# Recognition of FliW by a minibinder

FliW is a flagellar assembly factor, here from the Bacillaceae. The binder is a 68-residue miniprotein.

Target sequence: MVIQTKYHGEMNLDEKEVLHFPSGIPGFLEEKKFVLVPLDHNSPFVILQSIRSADLGFVVVNPFDFTQEYEFKLSDGEKERLQIEDNFSISVYTILTLKEPFEESTVNLQGPIIINENKKLAKQIILSDSTYTTKHKLFIEKTAK

Starting binder: QSREIKLLIGIDDLEADDFVAEKNSKGYDLEFKDEYRFLGWKIYVVYEKKTDEYYLSNRPMTEEELNQ

Here is the predicted structure of the unmutated complex.
Amino acid sequence: MVIQTKYHGEMNLDEKEVLHFPSGIPGFLEEKKFVLVPLDHNSPFVILQSIRSADLGFVVVNPFDFTQEYEFKLSDGEKERLQIEDNFSISVYTILTLKEPFEESTVNLQGPIIINENKKLAKQIILSDSTYTTKHKLFIEKTAK
Amino acid sequence: QSREIKLLIGIDDLEADDFVAEKNSKGYDLEFKDEYRFLGWKIYVVYEKKTDEYYLSNRPMTEEELNQ
């Protein structure tokens, strides 16, 4: 299938790569289909790109790459909705909000996006019982020039 | 005071100087702002005064840079 994307222009995608968000995403409830497109080969920055809306792409990062202590428990309702039977095929992403200056950029650790890779089902959940914030600063090192 | 920005992300594997030079040769007025390291990548931020827009460019760090 051919889609238009926010950062990569026109792309040809395998339909098996499409992630289904039955509930959409908060603020975008009618956006039911997305695809993950890395910004560049092996980049930690990944774009959660809407299939239907070219100008809609969230910058996401894997929270376990920079927060080793990040953990949470999925509710039985969320496991059922995502058809999760085990943890083998689960992916987790968090939305990155880009800021100037860049070291003020944040990730939403309270609202991870959970993906069942086998079923291609996904949802942004809210960890309301946690102490996680929606504006967790990245651990970024500014380099000397 | 931080601000939320929308990035025009350069997906090329160019260093910031080469990215700035290429764009400025086409009539842009970009300047290098800052450089960061994140998860084994170099992150470059450049600024366009005319549009008040910030752009991000990136490349993988070299083995030598990773060992610093």

The site on FliW consists mostly of loops, around residues 39–45, 97–101 and 138–145, bordered by helical and strand residues. All structures and outcomes here are computed, and none has been measured. Each step mutates the reference, meaning the best design so far.

## Step 1

With Leu39 to Gly and Asn58 to Ser, affinity will probably rise greatly. Binder Leu39 lay against target Pro44 and Asp65; glycine only grazes the surface, while binder Trp41 gains contact with target Phe66. Binder Ser58 brushes target Asn42, Ser43 and Pro44. Smaller side chains may let the binder settle closer, although neither mutation is tested alone. Both enter the reference.

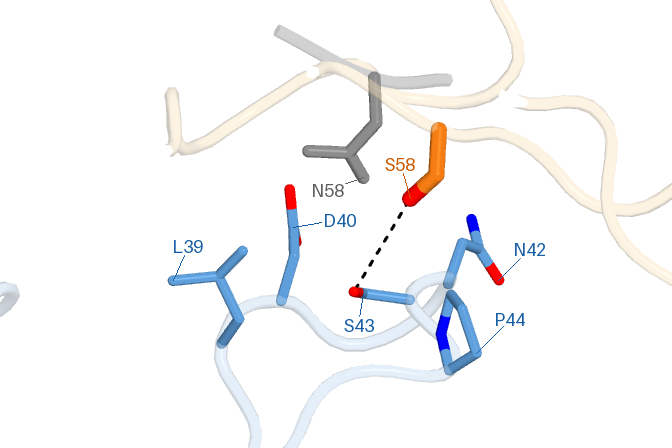
Asn58 to Ser near target Asn42, Ser43 and Pro44, with the old side chain gray, the new one orange and the target blue. Each close-up shows one of several predicted models, with close polar atoms joined by dashes; the text goes by what most predictions agree on, which may be fewer bonds.

## Step 2

The binder with Arg3 to Gln and Phe38 to His should bind far less avidly than the reference. Binder Gln3 preserves the backbone hydrogen bond to target Glu100. Binder Phe38 rested among target Phe45, Val61, Phe66 and Ile140; histidine leaves Phe45 and Val61 and bonds to the backbone of target Asp65 and Phe139. These polar contacts probably repay little of the lost hydrophobic burial. The reference stands.

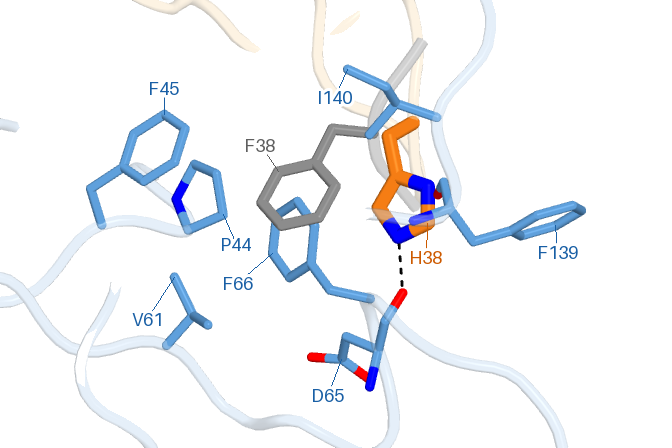
Phe38 to His among target Phe45, Val61, Asp65, Phe66, Phe139 and Ile140.

## Step 3

Predicted engagement wanes sharply with Arg37 to Tyr and Leu56 to Trp, and both are discarded. The variant cannot be placed reliably on FliW. In the reference, binder Arg37 pairs its backbone with target Glu141, and binder Leu56 fits against target Phe45, Leu98 and Phe102. An indole may be too bulky for that space.

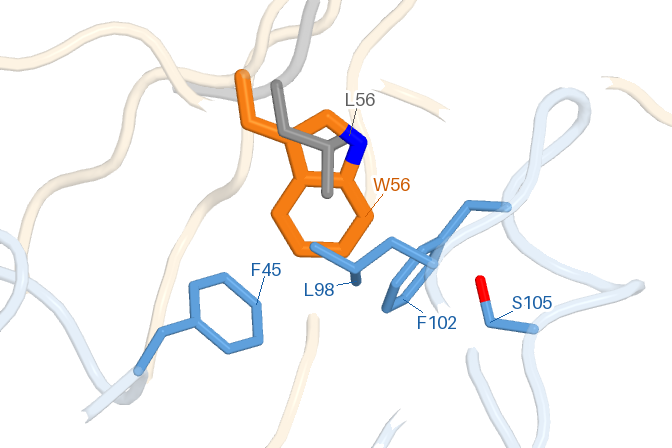
Leu56 to Trp beside target Phe45, Leu98 and Phe102.

## Step 4

Given Glu35 to Asp and Tyr36 to Glu, affinity will probably fall steeply, so the reference stays. No dependable bound structure emerges. Binder Glu35 hydrogen-bonded to target Thr143, while binder Tyr36 lay against target Phe102 and Ile140 and bonded to target Glu103. A carboxylate in place of that ring would plausibly forfeit nonpolar contact and repel the nearby glutamates.

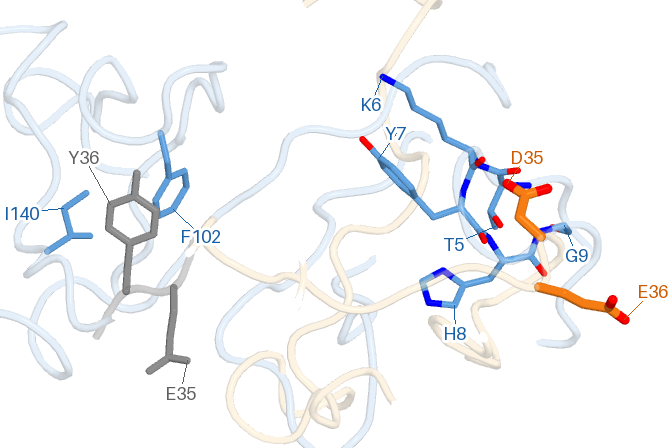
Tyr36 to Glu and Glu35 to Asp, overlaid on the earlier pose, with target residues 5–9, Phe102 and Ile140.

## Step 5

The binder with Ile9 to Pro and Tyr54 to Trp should bind more avidly than the reference. Binder Pro9 keeps isoleucine's contact with target Leu39 but releases target His8. Binder Trp54 meets target Glu100, as tyrosine did. The contacts do not explain the gain, though a stiffer loop or broader ring could contribute. Both mutations are carried forward.

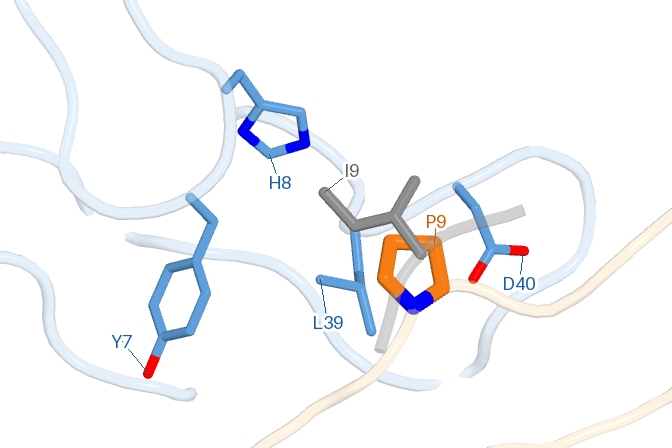
Ile9 to Pro near target Tyr7, His8, Leu39 and Asp40.

## Step 6

With Glu35 to Lys, Gly39 to Met and Ser58 to Lys, modelled engagement drops sharply. The variant's position on FliW is uncertain, so its contacts cannot be read. It replaces a binder glutamate that bonded to target Thr143 and restores bulk at both positions trimmed in step 1, which may crowd the interface. None is kept.

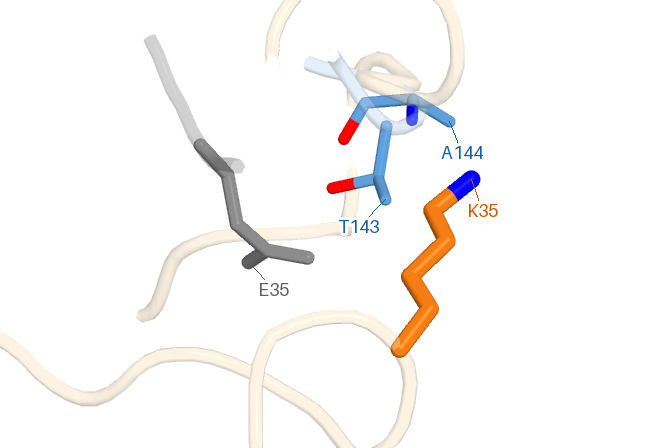
Glu35 to Lys, overlaid on the earlier pose, beside target Thr143 and Ala144.

## Step 7

After Gln1 to Trp, Leu7 to Ile and Glu35 to Leu, affinity will probably decrease. Binder Trp1 merely skims the target. Binder Ile7 retains target Leu39, Val59 and Leu98 but loses Tyr7 and Phe45, suggesting that branching nearer the backbone suits this hollow less well. Binder Leu35 keeps the backbone bonds to target Thr143 but cannot make a side-chain one. The reference is unchanged.

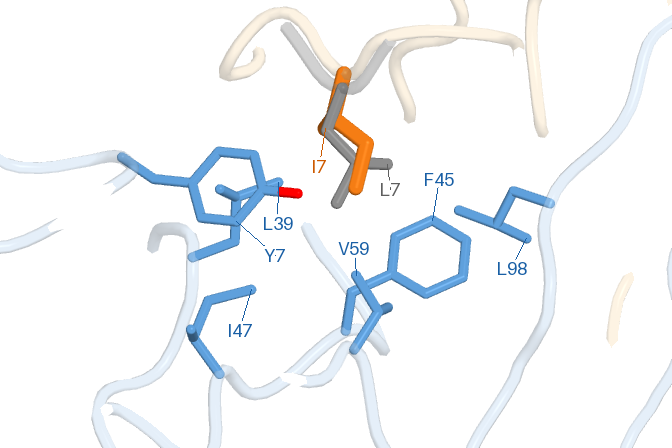
Leu7 to Ile among target Tyr7, Leu39, Phe45, Ile47, Val59 and Leu98.

## Step 8

The binder with Arg3 to Tyr, Glu35 to Arg and Lys42 to Ile should bind much less avidly, and is set aside. Binder Tyr3 touches target Glu100 but loses the backbone bond, and binder Ile42 gives up a faint contact with target Thr143. Binder Arg35 keeps the Thr143 bonds and adds one to target Ala144, yet brings positive charge beside target Lys145. Repulsion or the lost backbone bond could be responsible.

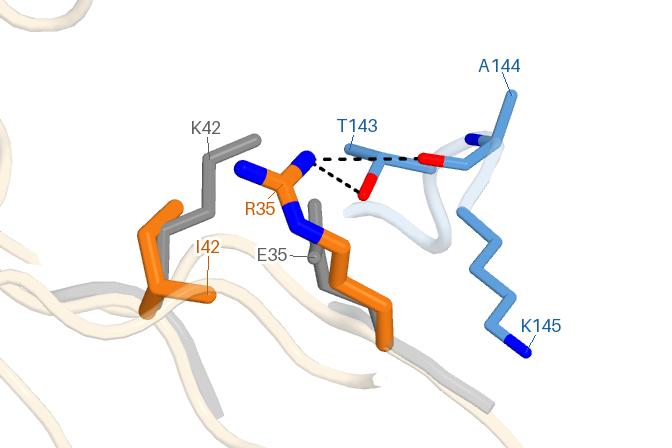
Glu35 to Arg and Lys42 to Ile near target Thr143, Ala144 and Lys145.

## Step 9

Predicted engagement intensifies with Glu4 to Met, Phe32 to Glu and Pro60 to Asn. Binder Met4 lies along target Thr97 and Lys99, where glutamate only grazed Leu98. Binder Glu32 replaces a glancing contact with closer packing and a backbone hydrogen bond to target Lys145. Binder Asn60 trades proline's contact with target Asn42 for a bond to the backbone of target His41. Any of these may help, and all three join the reference.

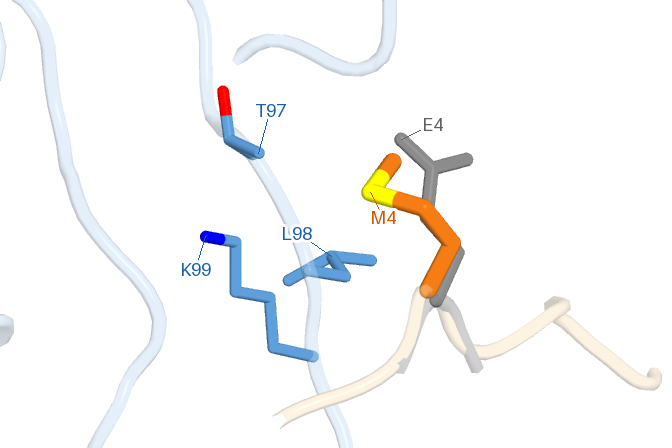
Glu4 to Met beside target Thr97, Leu98 and Lys99.

## Step 10

With Ile11 to Ser, Asp13 to Phe and Lys23 to Tyr, affinity will probably decline greatly. Binder Ser11 gains hydrogen bonds to target Asp40 and His41, but binder Phe13 loses aspartate's contact with target Asn42, and binder Glu32 loses its bond to target Lys145. Binder position 23 stays off the interface. The contacts do not readily explain so large a decline. None is adopted.

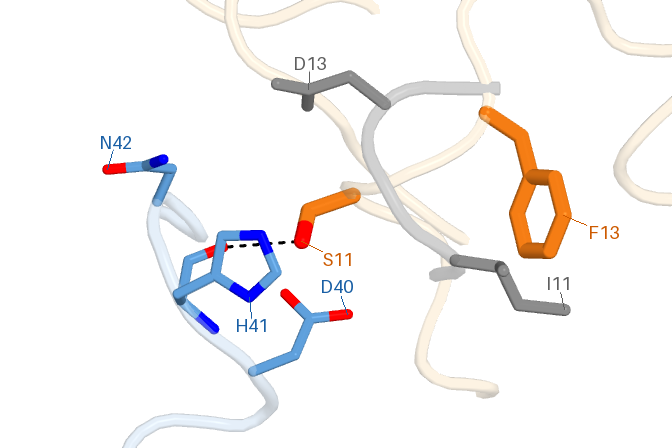
Ile11 to Ser and Asp13 to Phe near target Asp40, His41 and Asn42, with the old binder overlaid on the new pose.

## Step 11

The binder with Arg3 to Asn, Ile11 to Ser and Asp12 to Gln should bind less avidly than the reference, which remains in place. Binder Asn3 preserves the backbone bond to target Glu100, and binder Ser11 and Gln12 both reach target Asp40. However, binder Ser2, Met4 and Pro9 lose contact with target Glu104, Lys99 and Asp40, respectively. The new contacts may come at the expense of the neighboring fit.

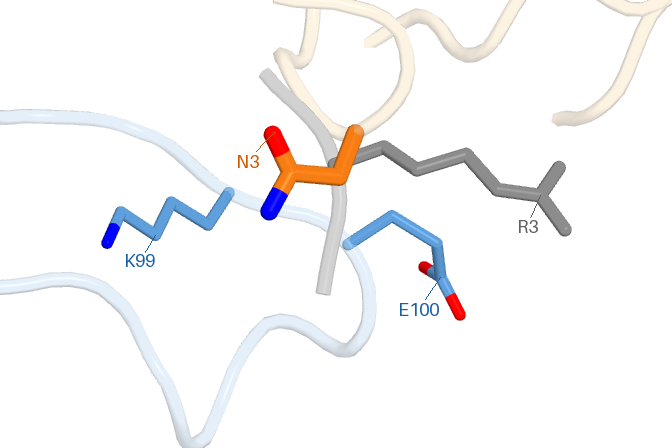
Arg3 to Asn beside target Lys99 and Glu100.

## Step 12

Modelled engagement weakens greatly with Tyr55 to Leu and Asn60 to Pro, and neither is retained. Binder Pro60 returns to target Asn42 but has no donor for the backbone of target His41. Binder position 55 makes no lasting target contact in either form, so any effect there is presumably indirect, perhaps through the fold.

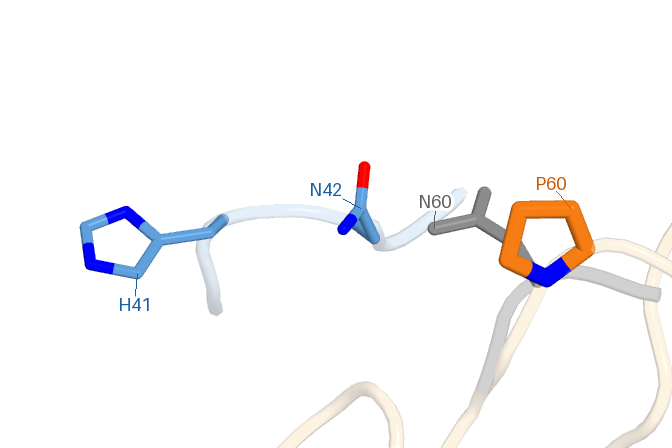
Asn60 to Pro beside target His41 and Asn42.

## Step 13

Following Ser2 to Thr, Ile11 to Glu and Asn60 to Gln, affinity will probably decrease. Binder Thr2 keeps target Glu104 but loses Lys99, and binder Glu11 remains peripheral. Binder Gln60 still bonds to target His41, but binder Arg59 loses its backbone pairing with target Asn42. The longer amide may hold this stretch slightly out of position. The reference stands.

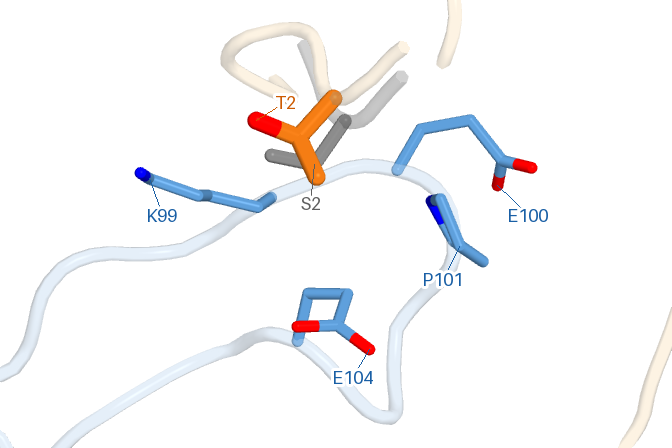
Ser2 to Thr near target Lys99, Glu100, Pro101 and Glu104.

## Step 14

The binder with Met4 to Glu and Trp54 to Val should bind far less avidly, so both are dropped. Binder Glu4 withdraws from target Thr97 and Lys99, and binder Val54 no longer reaches target Glu100. The bonds from binder Arg59 and Asn60 to the target backbone also lapse. Methionine and a large ring probably cover the loop around target Lys99 better.

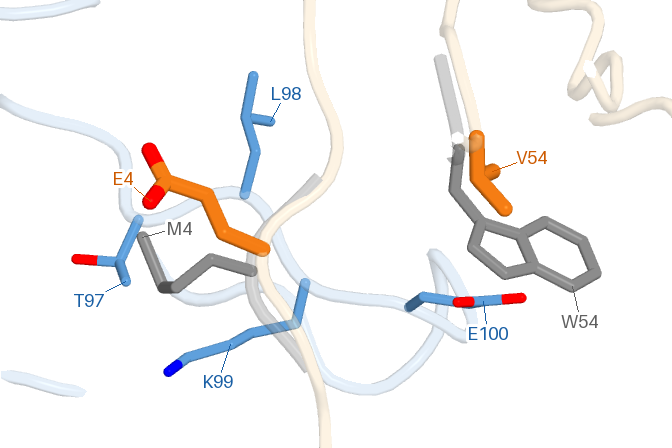
Met4 to Glu and Trp54 to Val along target Thr97, Leu98, Lys99 and Glu100.

## Step 15

With Glu32 to Gln, Glu35 to Leu and Leu56 to His, predicted engagement wanes greatly. Binder Gln32 lets go of target Lys145, and binder Leu35 holds target Thr143 by backbone pairing alone. Binder His56 moves from target Leu98 and Phe102 toward Leu39 and Phe45. Removing negative charge near a lysine and putting a polar ring in a nonpolar patch could each be costly. The reference is kept.

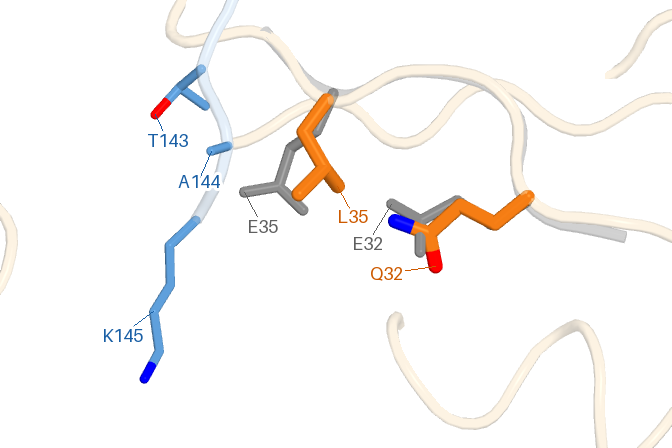
Glu35 to Leu and Glu32 to Gln near target Thr143, Ala144 and Lys145.

## Step 16

With Ser2 to Thr, Glu32 to Asp and Trp41 to Phe, affinity will probably fall steeply. Binder Asp32 forms a salt bridge with target Lys145 but loses the backbone bond, and binder Thr2 detaches. Binder Phe41 keeps target Pro44 and Phe66 but loses Asp65. The whole binder shifts, breaking the bond between its Arg3 and target Glu100, perhaps because the smaller ring anchors it less firmly. None is carried forward.

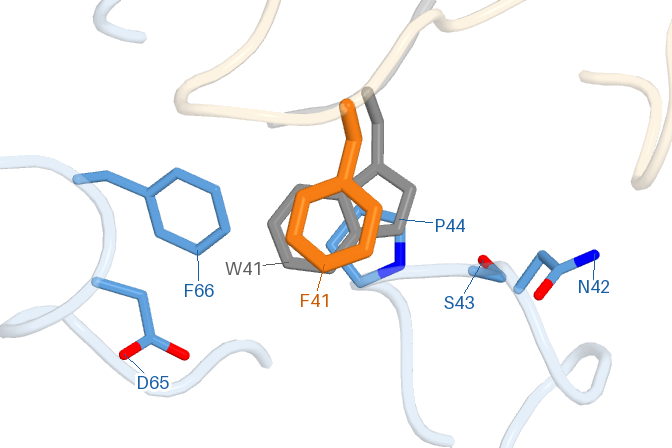
Trp41 to Phe among target Asn42, Ser43, Pro44, Asp65 and Phe66.

## The final design

The best design is that of step 9, carrying Glu4 to Met, Ile9 to Pro, Phe32 to Glu, Leu39 to Gly, Tyr54 to Trp, Asn58 to Ser and Pro60 to Asn. Its interface is modelled with confidence, and it is predicted to bind far better than the starting binder.

Final binder: QSRMIKLLPGIDDLEADDFVAEKNSKGYDLEEKDEYRFGGWKIYVVYEKKTDEWYLSSRNMTEEELNQ

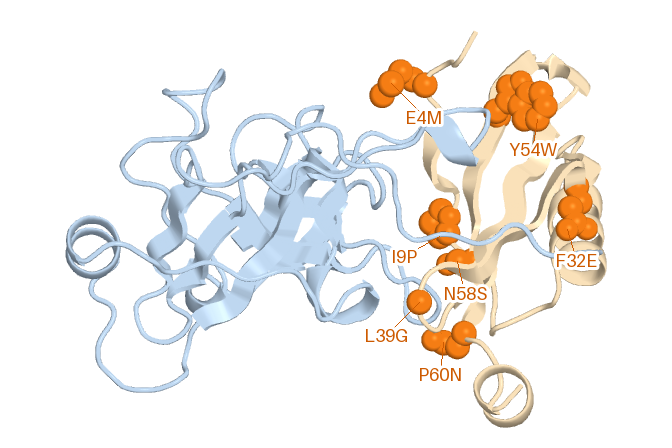
The final complex, with FliW pale blue, the binder pale orange and side chains that differ from the start as orange spheres.

## What FliW asks of a binder

Because mutations come in groups, single-position preferences remain inferences. The predictions favor a nonpolar center: binder Leu7, Phe38 and Leu56 against the surface around target Phe45, Leu98 and Phe102, flanked by binder Tyr36 and Trp41.

Backbone hydrogen bonds appear to secure the edges. Binder residues 3 and 5 pair with target Glu100 and Leu98, residues 35 and 37 with target Thr143 and Glu141, and residue 59 with target Asn42. Around these, the favored binder has methionine at 4, proline at 9, glutamate at 32 and 35, tryptophan at 54, asparagine at 60, and small residues at 39 and 58.

The predictions argue against polar or oversized residues in the center, smaller rings or shorter chains at 41 and 54, bulk at 39 and 58, and positive charge near target Lys145. An added hydrogen bond or salt bridge appears to be worth little when the surrounding fit suffers.